The surface this binder covers is mostly greasy and rich in aromatic rings, with a few positive charges along it. It belongs to an SCP2 domain-containing protein from Gammaproteobacteria, and most of it is helical, with loops at the edges. The binder is a small helical protein of 65 residues. Every structure and every binding outcome in these notes was computed, not measured, and would need testing at the bench.

Target sequence: MHGLFPYCNLTLAPDRQGFLMKFALVLLVLGWRLRWLAWRNTGFQKQLENRNVVMQWRTFAGKPARSFHFMPGKVVSKAGIHGKPTVTLNFKDAGYAFRTLQEAGKNQMAFMEGMQAGNIKIEGDPGQLMWFMTLMKFIMPGGKK

Starting binder sequence: NEEVRKLAEAAFFPVFSRLVKELIRLIKNGGSDEEIERAYEMLILTLFDFIEFLNELDEEDKKAQ

A model of the two together, with the target as the first chain:
């Protein structure tokens, strides 16, 4: 009997598979949004001047994960763990990460509240997180109010 | 809540796929920056509404257990 057949049948944890896929999808779309903004949005481009930041997003479990490399005029998004991130955002789980991202457009304190509660662990240069928070007005729709 | 989740997923993926295709079409065919920005807004809002709905169902399941 071939051991590959169990891979096609993930009934053991269908909700966990779907949940990981949901946040991975959110991070993928975030990468598309950032690349577009870096290419066409002059206000966003100004925020990238003199920047060389590798921001790692991940969960305590290690997956899903995606890194974003911010450079003048360019953002590169890659799935997985980067070898040398400047700052890592490590979220308790993907649900919490999504809620934090959703709230960050309206509540500047969302990331700090998560850190105080122990739900977000920061590794590396926390000043780069503060800078990233200034980008949320460009990223999240409906923030003009 | 498993039945509700399946219905939500079945409704979401065709809509999401259509929004991604429209975004790609606008980019490839020289859509204006404003058109592409609106397409991104619709895509992001649709995705986030779906994820939020699923997360609310997950919270309800935890309370029922």
């Amino acid at each position: 009997m071939h051991g590959l057949f169990p891979y096609c049948n993930l009934t053991l944890a269908p909700d966990r598979q779907g949940f990981l896929m949901k946040f991975a999808l959110v991070l993928l779309v975030l990468g598309w949004r950032l690349r577009w903004l870096a290419w066409r949005n002059t206000g966003f481009q100004k925020q990238l001047e003199n920047r060389n930041v590798v921001m790692q997003w991940r969960t305590f479990a290690g997956k899903p994960a995606r890194s974003f490399h911010f450079m003048p005029g360019k953002v590169v998004s890659k799935a997985g763990i980067h070898g040398k991130p400047t700052v890592t955002l490590n979220f308790k789980d993907a649900g919490y990460a999504f809620r934090t991202l959703q709230e960050a457009g309206k509540n500047q304190m969302a990331f700090m509240e998560g850190m105080q509660a122990g739900n977000i662990k920061i590794e590396g240069d926390p000043g780069q997180l503060m800078w990233f928070m200034t980008l949320m007005k460009f990223i999240m729709p409906g923030g003009k109010k | 809540n498993e039945e509700v989740r399946k219905l939500a997923e079945a409704a979401f993926f065709p809509v999401f796929s259509r929004l991604v295709k429209e975004l790609i079409r606008l980019i490839k065919n020289g859509g204006s920056d404003e058109e592409i920005e609106r397409a991104y807004e619709m895509l992001i809002l649709t995705l986030f509404d779906f994820i939020e709905f699923l997360n609310e169902l997950d919270e309800e399941d935890k309370k029922a257990q």

The target's Trp32, Trp36 and Trp39 lay on one helix, with Leu25, Val26 and Val29 a little earlier along it. Lys22, Arg33 and Arg40 supplied positive charge on the same stretch. Phe98 and Gln102 came from a second helix, and Met140 and Pro141 from a loop near the end of the chain.

The starting binder met this surface with two helices. On helix 1, Phe16 and Val20 packed against the target. On helix 2, a greasy stripe including Ile36, Tyr40, Leu47, Phe48 and Ile51 did most of the packing. Around it, Asp33, Glu37 and Asp58 formed salt bridges with the target's Arg40, Arg33 and Lys22. Each mutant below was made from the running best and compared with it.

## Mutant 1: Val20Ala

The mutation replaced valine with alanine at position 20 of helix 1. The mutant was predicted to bind much more weakly, so the starting design remained the running best. Val20 had packed on the target's Trp32. With alanine there, the model no longer settled on a reliable placement of the binder, so there were no new contacts to read. A likely reason is size: alanine offers less greasy surface to a large tryptophan ring.

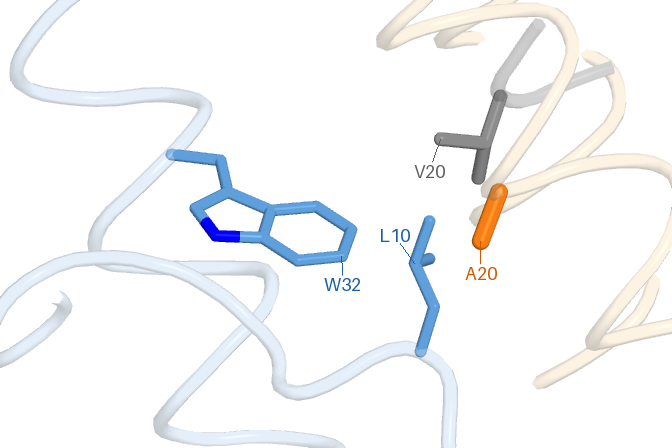
Close-up of Val20Ala, with the old side chain gray, the new one orange, and the target's Leu10 and Trp32 blue. The close-ups each come from a single predicted structure, whose polar contacts are dashed; some don't hold up in repeat predictions, and the text doesn't count them.

## Mutant 2: Ile44Met and Asp58Phe

This mutant carried two mutations on helix 2, Ile44Met and Asp58Phe. Predicted binding was far weaker, and the running best stood. Ile44 had packed on the target's Arg33 and Pro141, while Asp58 had formed a salt bridge with Lys22. Again the model gave no dependable pose. Replacing Asp58 with phenylalanine removed a negative charge that had faced a lysine, which may have hurt, but the two mutations were made together and their shares cannot be separated.

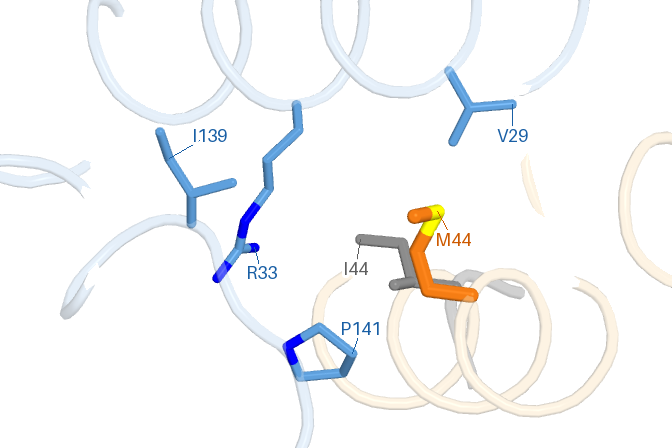
Close-up of Ile44Met, with the target's Val29, Arg33, Ile139 and Pro141.

## Mutant 3: Ile36Val

Here isoleucine became valine at position 36 of helix 2, a loss of one carbon. The modelled interaction got stronger, and this mutant became the running best. Ile36 had packed on the target's Trp36, and Val36 did the same. The one contact gained was elsewhere, where the binder's Phe13 came to pack on the target's Met21. The contacts do not really explain the gain; they show only that a slightly smaller branched side chain could still cover the tryptophan.

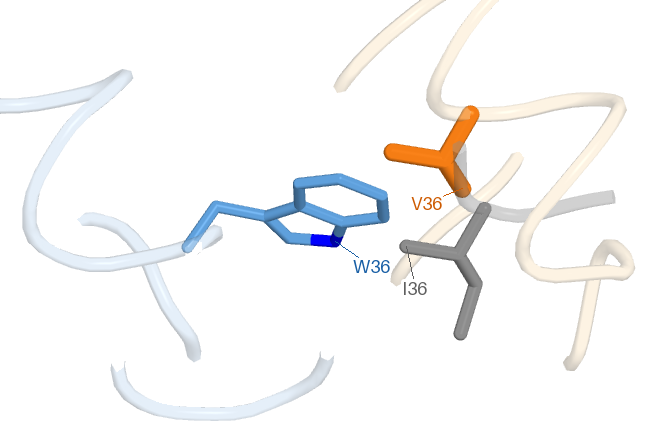
Close-up of Ile36Val beside the target's Trp36.

## Mutant 4: Tyr40Phe and Glu52Asp

Two mutations were added to helix 2 of the Val36 design: Tyr40Phe and Glu52Asp. The pair was expected to enhance affinity, and the mutant became the new running best.

Tyr40 had packed on the target's Trp32, Arg33 and Trp36, and its side chain had hydrogen-bonded to the backbone of Trp32. Phe40 kept all the packing and gave up the hydrogen bond. Asp52 kept the hydrogen bond to the target's Gln102 that Glu52 had made, and also packed on Phe98. Elsewhere, Phe12 gained packing on Leu25 while Leu45 lost its contact with Pro141. Phenylalanine's fully nonpolar ring may suit this greasy patch, but the mutations came together, so neither can claim the improvement.

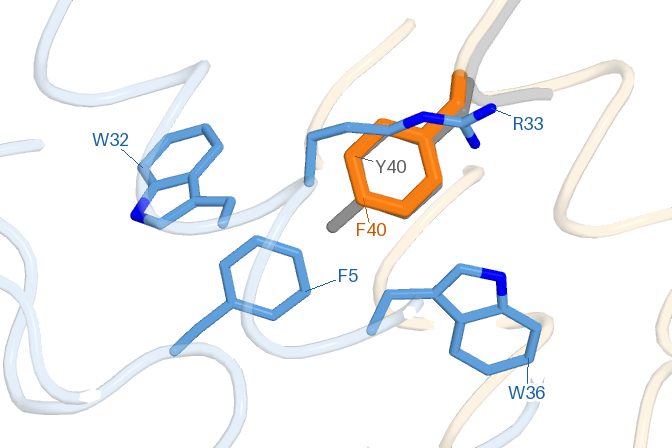
Close-up of Tyr40Phe, with the target's Phe5, Trp32, Arg33 and Trp36.

## Mutant 5: Phe40His

Position 40 was changed again, this time from phenylalanine to histidine and with nothing else altered. The mutant was predicted to bind much more weakly, and the running best was kept. Phe40 had been packing on the target's Trp32, Arg33 and Trp36; with His40, no trustworthy pose emerged. Histidine is aromatic too, but its ring is smaller and more polar, which probably makes it a poorer partner for two tryptophans.

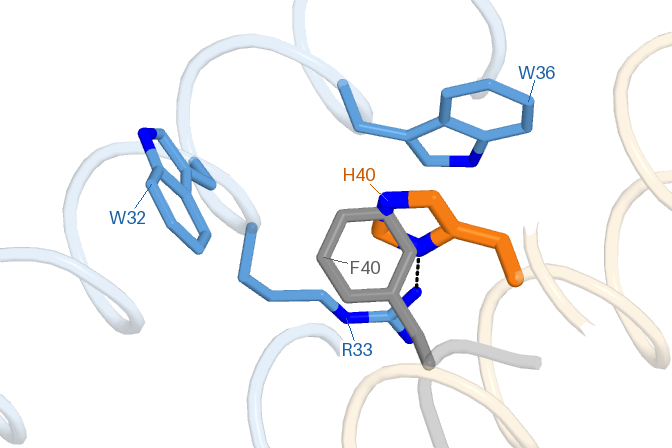
Close-up of Phe40His, with the target's Trp32, Arg33 and Trp36.

## Mutant 6: Phe40His and Glu41Ala

The same histidine was now paired with Glu41Ala, its neighbor on helix 2. Predicted binding was weaker than that of the running best, which did not change, though the drop was not as large as with Phe40His alone. His40 packed on the target's Arg33 and Trp36 but no longer on Trp32. Ala41 still packed on Pro141, as Glu41 had. The whole binder shifted, and Asp33 lost its packing on Arg40. The lost Trp32 contact fits a cost from histidine. Why the drop was smaller is not clear from the contacts, and Glu41Ala was not tested by itself.

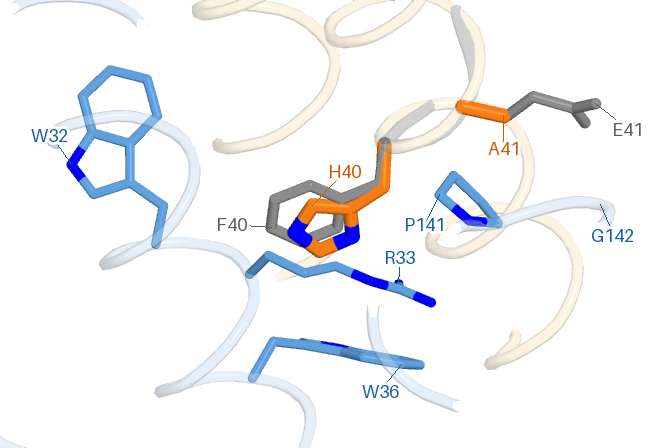
Close-up of Phe40His and Glu41Ala, with the target's Trp32, Arg33, Trp36, Pro141 and Gly142.

## Mutant 7: Arg5Ile and Glu9Asp

Both mutations fell on helix 1, at positions with no lasting contact to the target: Arg5Ile and Glu9Asp. The mutant was predicted to bind far more weakly, and the running best stayed in place. Ile5 still found no partner. Asp9 did form a salt bridge with the target's Lys22, but the binder shifted, and Asn55 and Asp58 both lost their polar contacts with that same lysine. Asp58 packed on Phe19 instead. A plausible reading is that one charge pairing was bought at the expense of others. Which mutation drove the shift cannot be told.

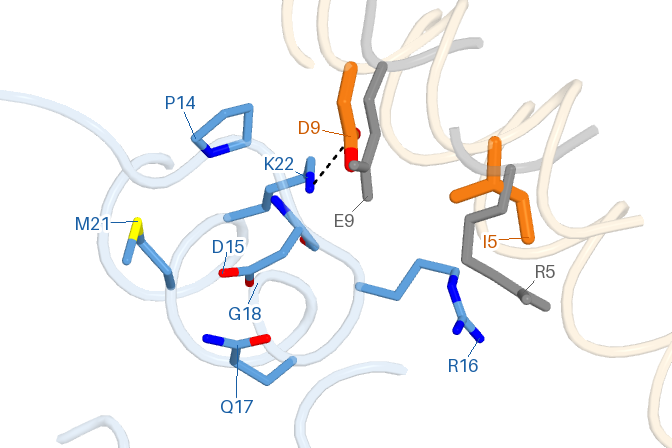
Close-up of Arg5Ile and Glu9Asp, with the target's Pro14, Asp15, Arg16, Gln17, Gly18, Met21 and Lys22.

## Mutant 8: Leu54Glu

Near the end of helix 2, leucine 54 became glutamate. Predicted binding was essentially unchanged, so the running best carried on. Leu54 had packed on the target's Lys22, and Glu54 made a salt bridge with it. Asn55 gained packing on Phe19, while Phe12 lost its contact with Leu25. Lysine has both a greasy stem and a charged tip, so it can plausibly accept either kind of neighbor. The added charge pairing brought no visible benefit, perhaps because Asp58 already served that lysine.

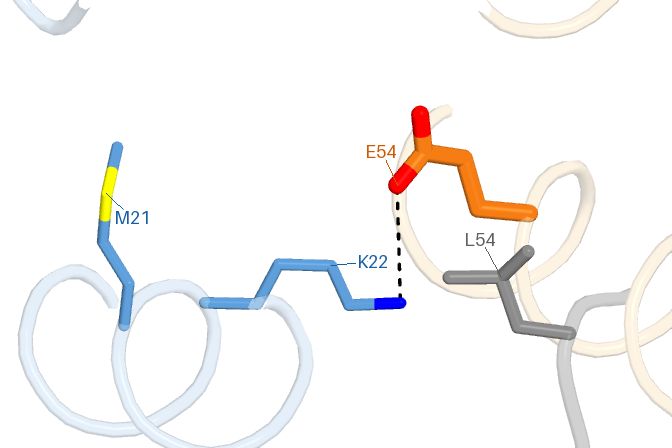
Close-up of Leu54Glu, with the target's Met21 and Lys22.

## Mutant 9: Leu47Ile and Ile51Gly

Two greasy positions on helix 2 changed at once, Leu47Ile and Ile51Gly. The mutant was expected to have greatly reduced affinity, and the running best was retained. Leu47 had packed on the target's Leu25, Val26 and Val29; Ile47 kept only Val29 and added Phe98. Ile51 had packed on Lys22 and Phe98, where Gly51 made only faint contact. The pose moved, and Asp58 lost its salt bridge with Lys22. Glycine has no side chain to fill the space, a likely part of the loss, but this mutant alone could not divide the blame.

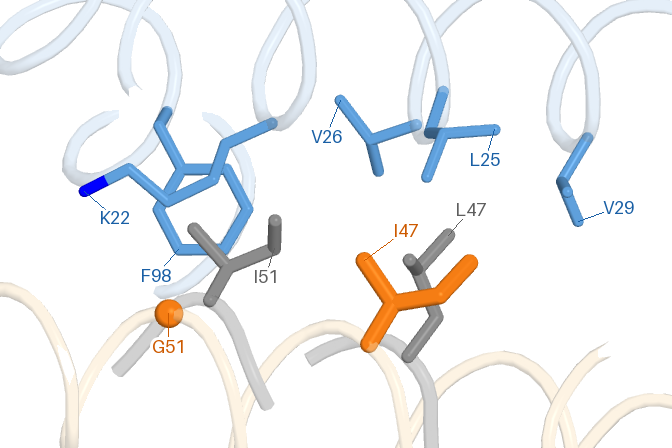
Close-up of Leu47Ile and Ile51Gly, with the target's Lys22, Leu25, Val26, Val29 and Phe98.

## Mutant 10: Ile51Gly

This mutant carried the glycine mutation without the change at position 47. The modelled interaction again got much weaker, and the running best held. Gly51 kept only a trace of contact with the target's Phe98 and none with Lys22. Phe13 also lost its packing on Pro14, and Ile44 its packing on Arg33, while Leu43 gained Val29. Removing the side chain at position 51 was therefore enough for a large predicted loss, most simply because greasy contact disappeared.

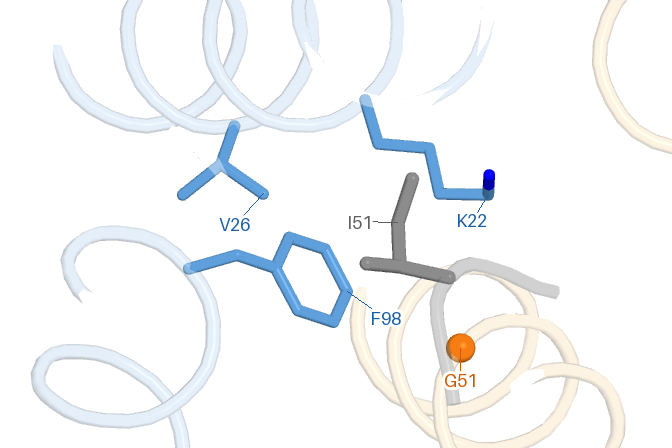
Close-up of Ile51Gly, with the target's Lys22, Val26 and Phe98.

## Mutant 11: Phe40His and Asn55Glu

Histidine returned at position 40, now alongside Asn55Glu. The mutant was predicted to bind much more weakly, leaving the running best as it was. His40 gained a hydrogen bond to the target's Arg33 and still packed on Arg33 and Trp36, but Trp32 was lost. Glu55 replaced a hydrogen bond to Lys22 with a salt bridge, and packed on Phe19, Lys22 and Phe98. The pose shifted, and Phe12, Phe13 and Phe16 on helix 1 all lost contacts. Phe40His had been just as costly alone, so it may account for much of this; the effect of Glu55 remains unknown.

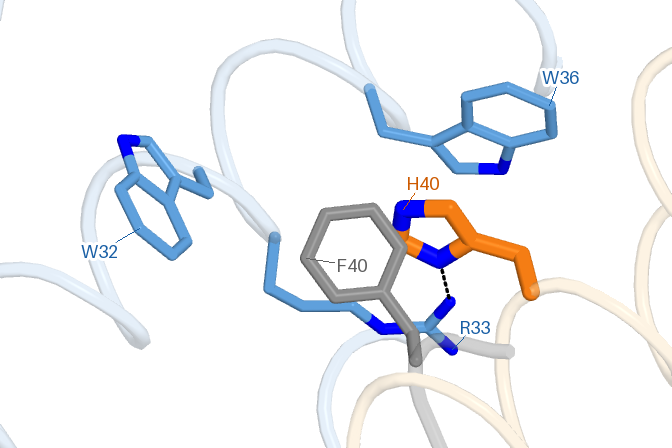
Close-up of Phe40His in this mutant, with the target's Trp32, Arg33 and Trp36.

## Mutant 12: Phe40His and Leu47Ile

Here Phe40His was joined by Leu47Ile. Predicted binding was much weaker, and the running best was not replaced. His40 behaved as in the previous mutant, with a hydrogen bond to the target's Arg33 and no contact with Trp32. Ile47 kept Val29 but lost Leu25 and Val26. The binder shifted, and the same three phenylalanines on helix 1 lost contacts. Histidine's polarity at a greasy site remains a reasonable suspect, while Leu47Ile had still not been seen alone.

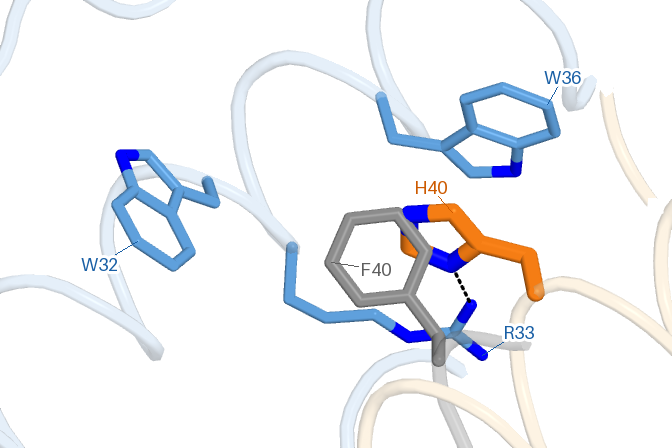
Close-up of Phe40His in this mutant, with the target's Trp32, Arg33 and Trp36.

## Mutant 13: Ile44Phe

Isoleucine 44 on helix 2 became phenylalanine. The mutant was predicted to bind about as tightly as the running best, which therefore stayed. Ile44 had packed on the target's Arg33 and Pro141. The larger Phe44 kept both and added Val29 and Met140, while Phe40 gained Pro141 and Leu43 gained Val29. More contacts did not bring stronger predicted binding, and the contacts do not say why.

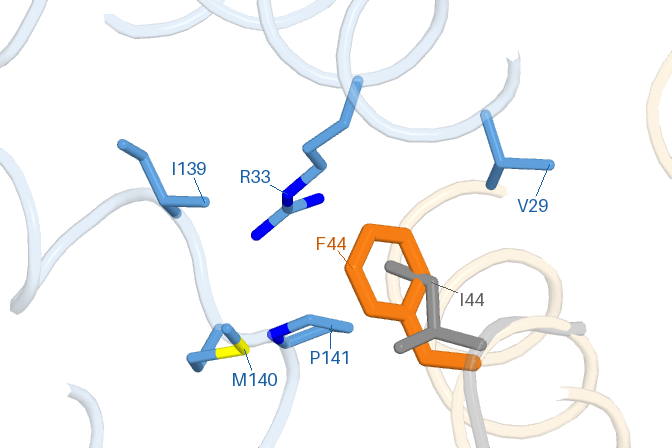
Close-up of Ile44Phe, with the target's Val29, Arg33, Ile139, Met140 and Pro141.

## Mutant 14: Phe50Lys

Phenylalanine 50, a helix 2 residue with no steady contact to the target, became lysine. The mutation was expected to reduce affinity, and the running best was unchanged. Lys50 came only marginally close to the target's Gln102 and Lys106. The pose shifted, and Phe13 lost its packing on Pro14. Placing a positive charge near another lysine is unlikely to help, which may be part of the story.

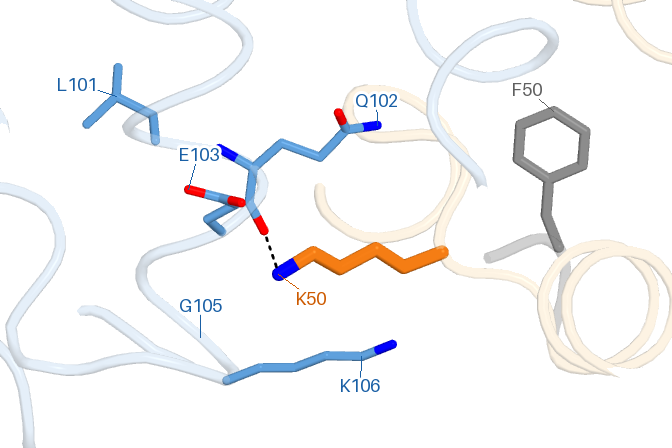
Close-up of Phe50Lys, with the old binder laid onto the new pose and the target's Leu101, Gln102, Glu103, Gly105 and Lys106.

## Mutant 15: Glu9Phe

Position 9 on helix 1 changed from glutamate to phenylalanine. Predicted binding was nearly level with the running best, which remained. Glu9 had no settled contact, whereas Phe9 packed on the target's Met21. The pose shifted as well, and Phe12 lost Leu25 while Phe13 lost Pro14. The new greasy contact may simply have been offset by those losses.

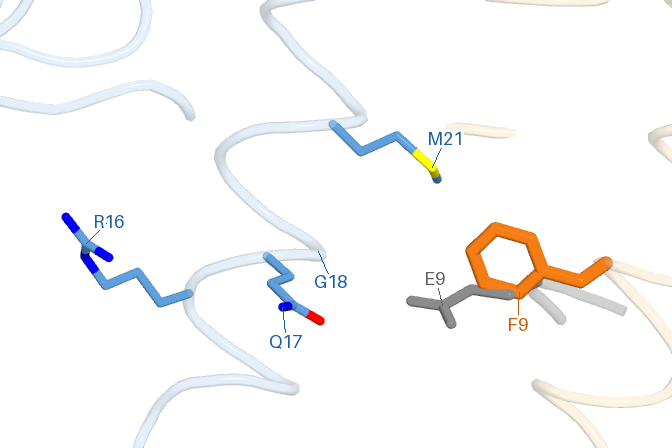
Close-up of Glu9Phe, with the target's Arg16, Gln17, Gly18 and Met21.

## Mutant 16: Glu9Leu

The same position now took leucine. Once more the modelled interaction was about as strong as before, and the running best stayed. Leu9 packed on the target's Phe19, but Phe13 lost Pro14 and Ile44 lost Arg33. As with Phe9, a contact gained at this edge came with contacts lost elsewhere, which may explain the even result.

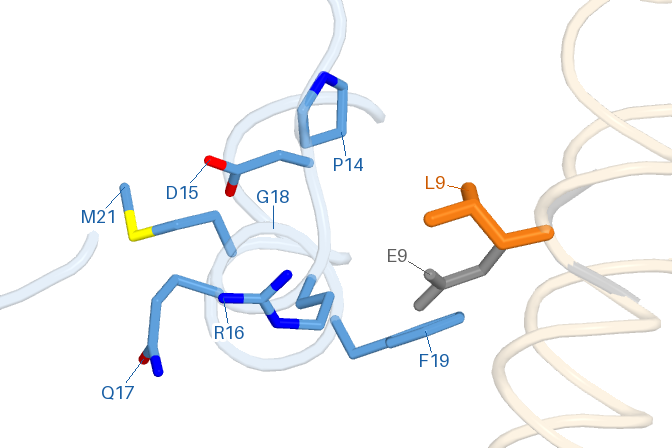
Close-up of Glu9Leu, with the target's Pro14, Asp15, Arg16, Gln17, Gly18, Phe19 and Met21.

## Mutant 17: Ile27Val

Near the end of helix 1, isoleucine 27 became valine. The mutant was predicted to bind with almost the same strength, so the running best was kept. Ile27 had packed on the target's Met1, Phe5 and Trp36; the shorter Val27 kept only Trp36. Phe13 also lost Pro14. The contacts with Met1 and Phe5 may contribute little, since losing them made no clear difference.

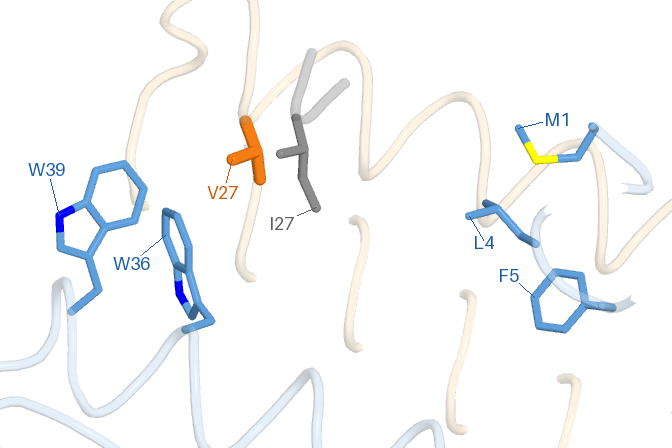
Close-up of Ile27Val, with the target's Met1, Leu4, Phe5, Trp36 and Trp39.

## Mutant 18: Phe48Gly

Phenylalanine 48, in the middle of the greasy stripe on helix 2, became glycine. The mutant was predicted to bind more weakly, and the running best stood. Phe48 had packed on the target's Val26, Phe98, Gln102 and Met140; Gly48 kept just a slight touch on Phe98. Asp52 also lost its hydrogen bond to Gln102. The simplest inference is that a large greasy side chain was lost with nothing to replace it.

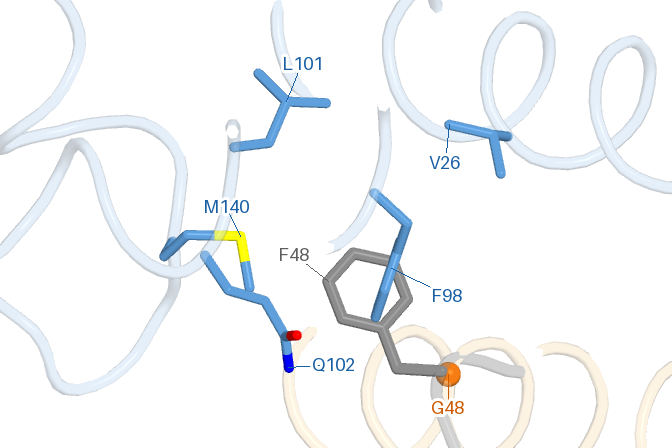
Close-up of Phe48Gly, with the target's Val26, Phe98, Leu101, Gln102 and Met140.

## The best design

The overall best was mutant 4, which differed from the start by Ile36Val, Tyr40Phe and Glu52Asp. It was predicted to bind much more tightly than the starting design, and its modelled interface was confident.

Final binder sequence: NEEVRKLAEAAFFPVFSRLVKELIRLIKNGGSDEEVERAFEMLILTLFDFIDFLNELDEEDKKAQ

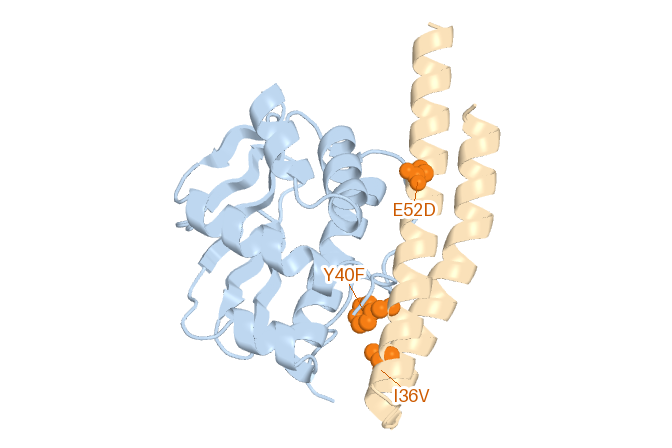
The whole final complex, with the target pale blue, the binder pale orange, and the side chains that differ from the start shown as orange spheres.

## What this target wants from a binder

The predictions favored a continuous greasy face set against the target's tryptophans and Phe98. Position 40 called for a nonpolar aromatic ring: phenylalanine sat in the best design, and histidine lowered predicted binding in every mutant that carried it, including the one where it was alone. Tyrosine looked less favorable than phenylalanine, but that comparison also included Glu52Asp. Position 20 needed more bulk than alanine, and position 36 did well with valine.

Positions 48 and 51 needed real side chains over Phe98, and glycine was costly at both. Position 47 held leucine in the best design; isoleucine appeared only in weaker mutants that also carried another costly mutation, so its own effect is open.

Other positions were more forgiving. Position 44 accepted isoleucine or phenylalanine, position 27 isoleucine or valine, position 54 leucine or glutamate, and position 9 glutamate, phenylalanine or leucine. Extra contacts at these places did not strengthen predicted binding.

For charge, the best design set acidic Asp33, Glu37 and Asp58 against the target's Arg40, Arg33 and Lys22. That pairing makes chemical sense, though no mutant tested any of the three alone. The predictions advised against a lysine at position 50, and against polar swaps or missing side chains in the greasy center. They also counseled caution with any mutation that shifts the whole binder, since a new contact in one place often came with losses in another.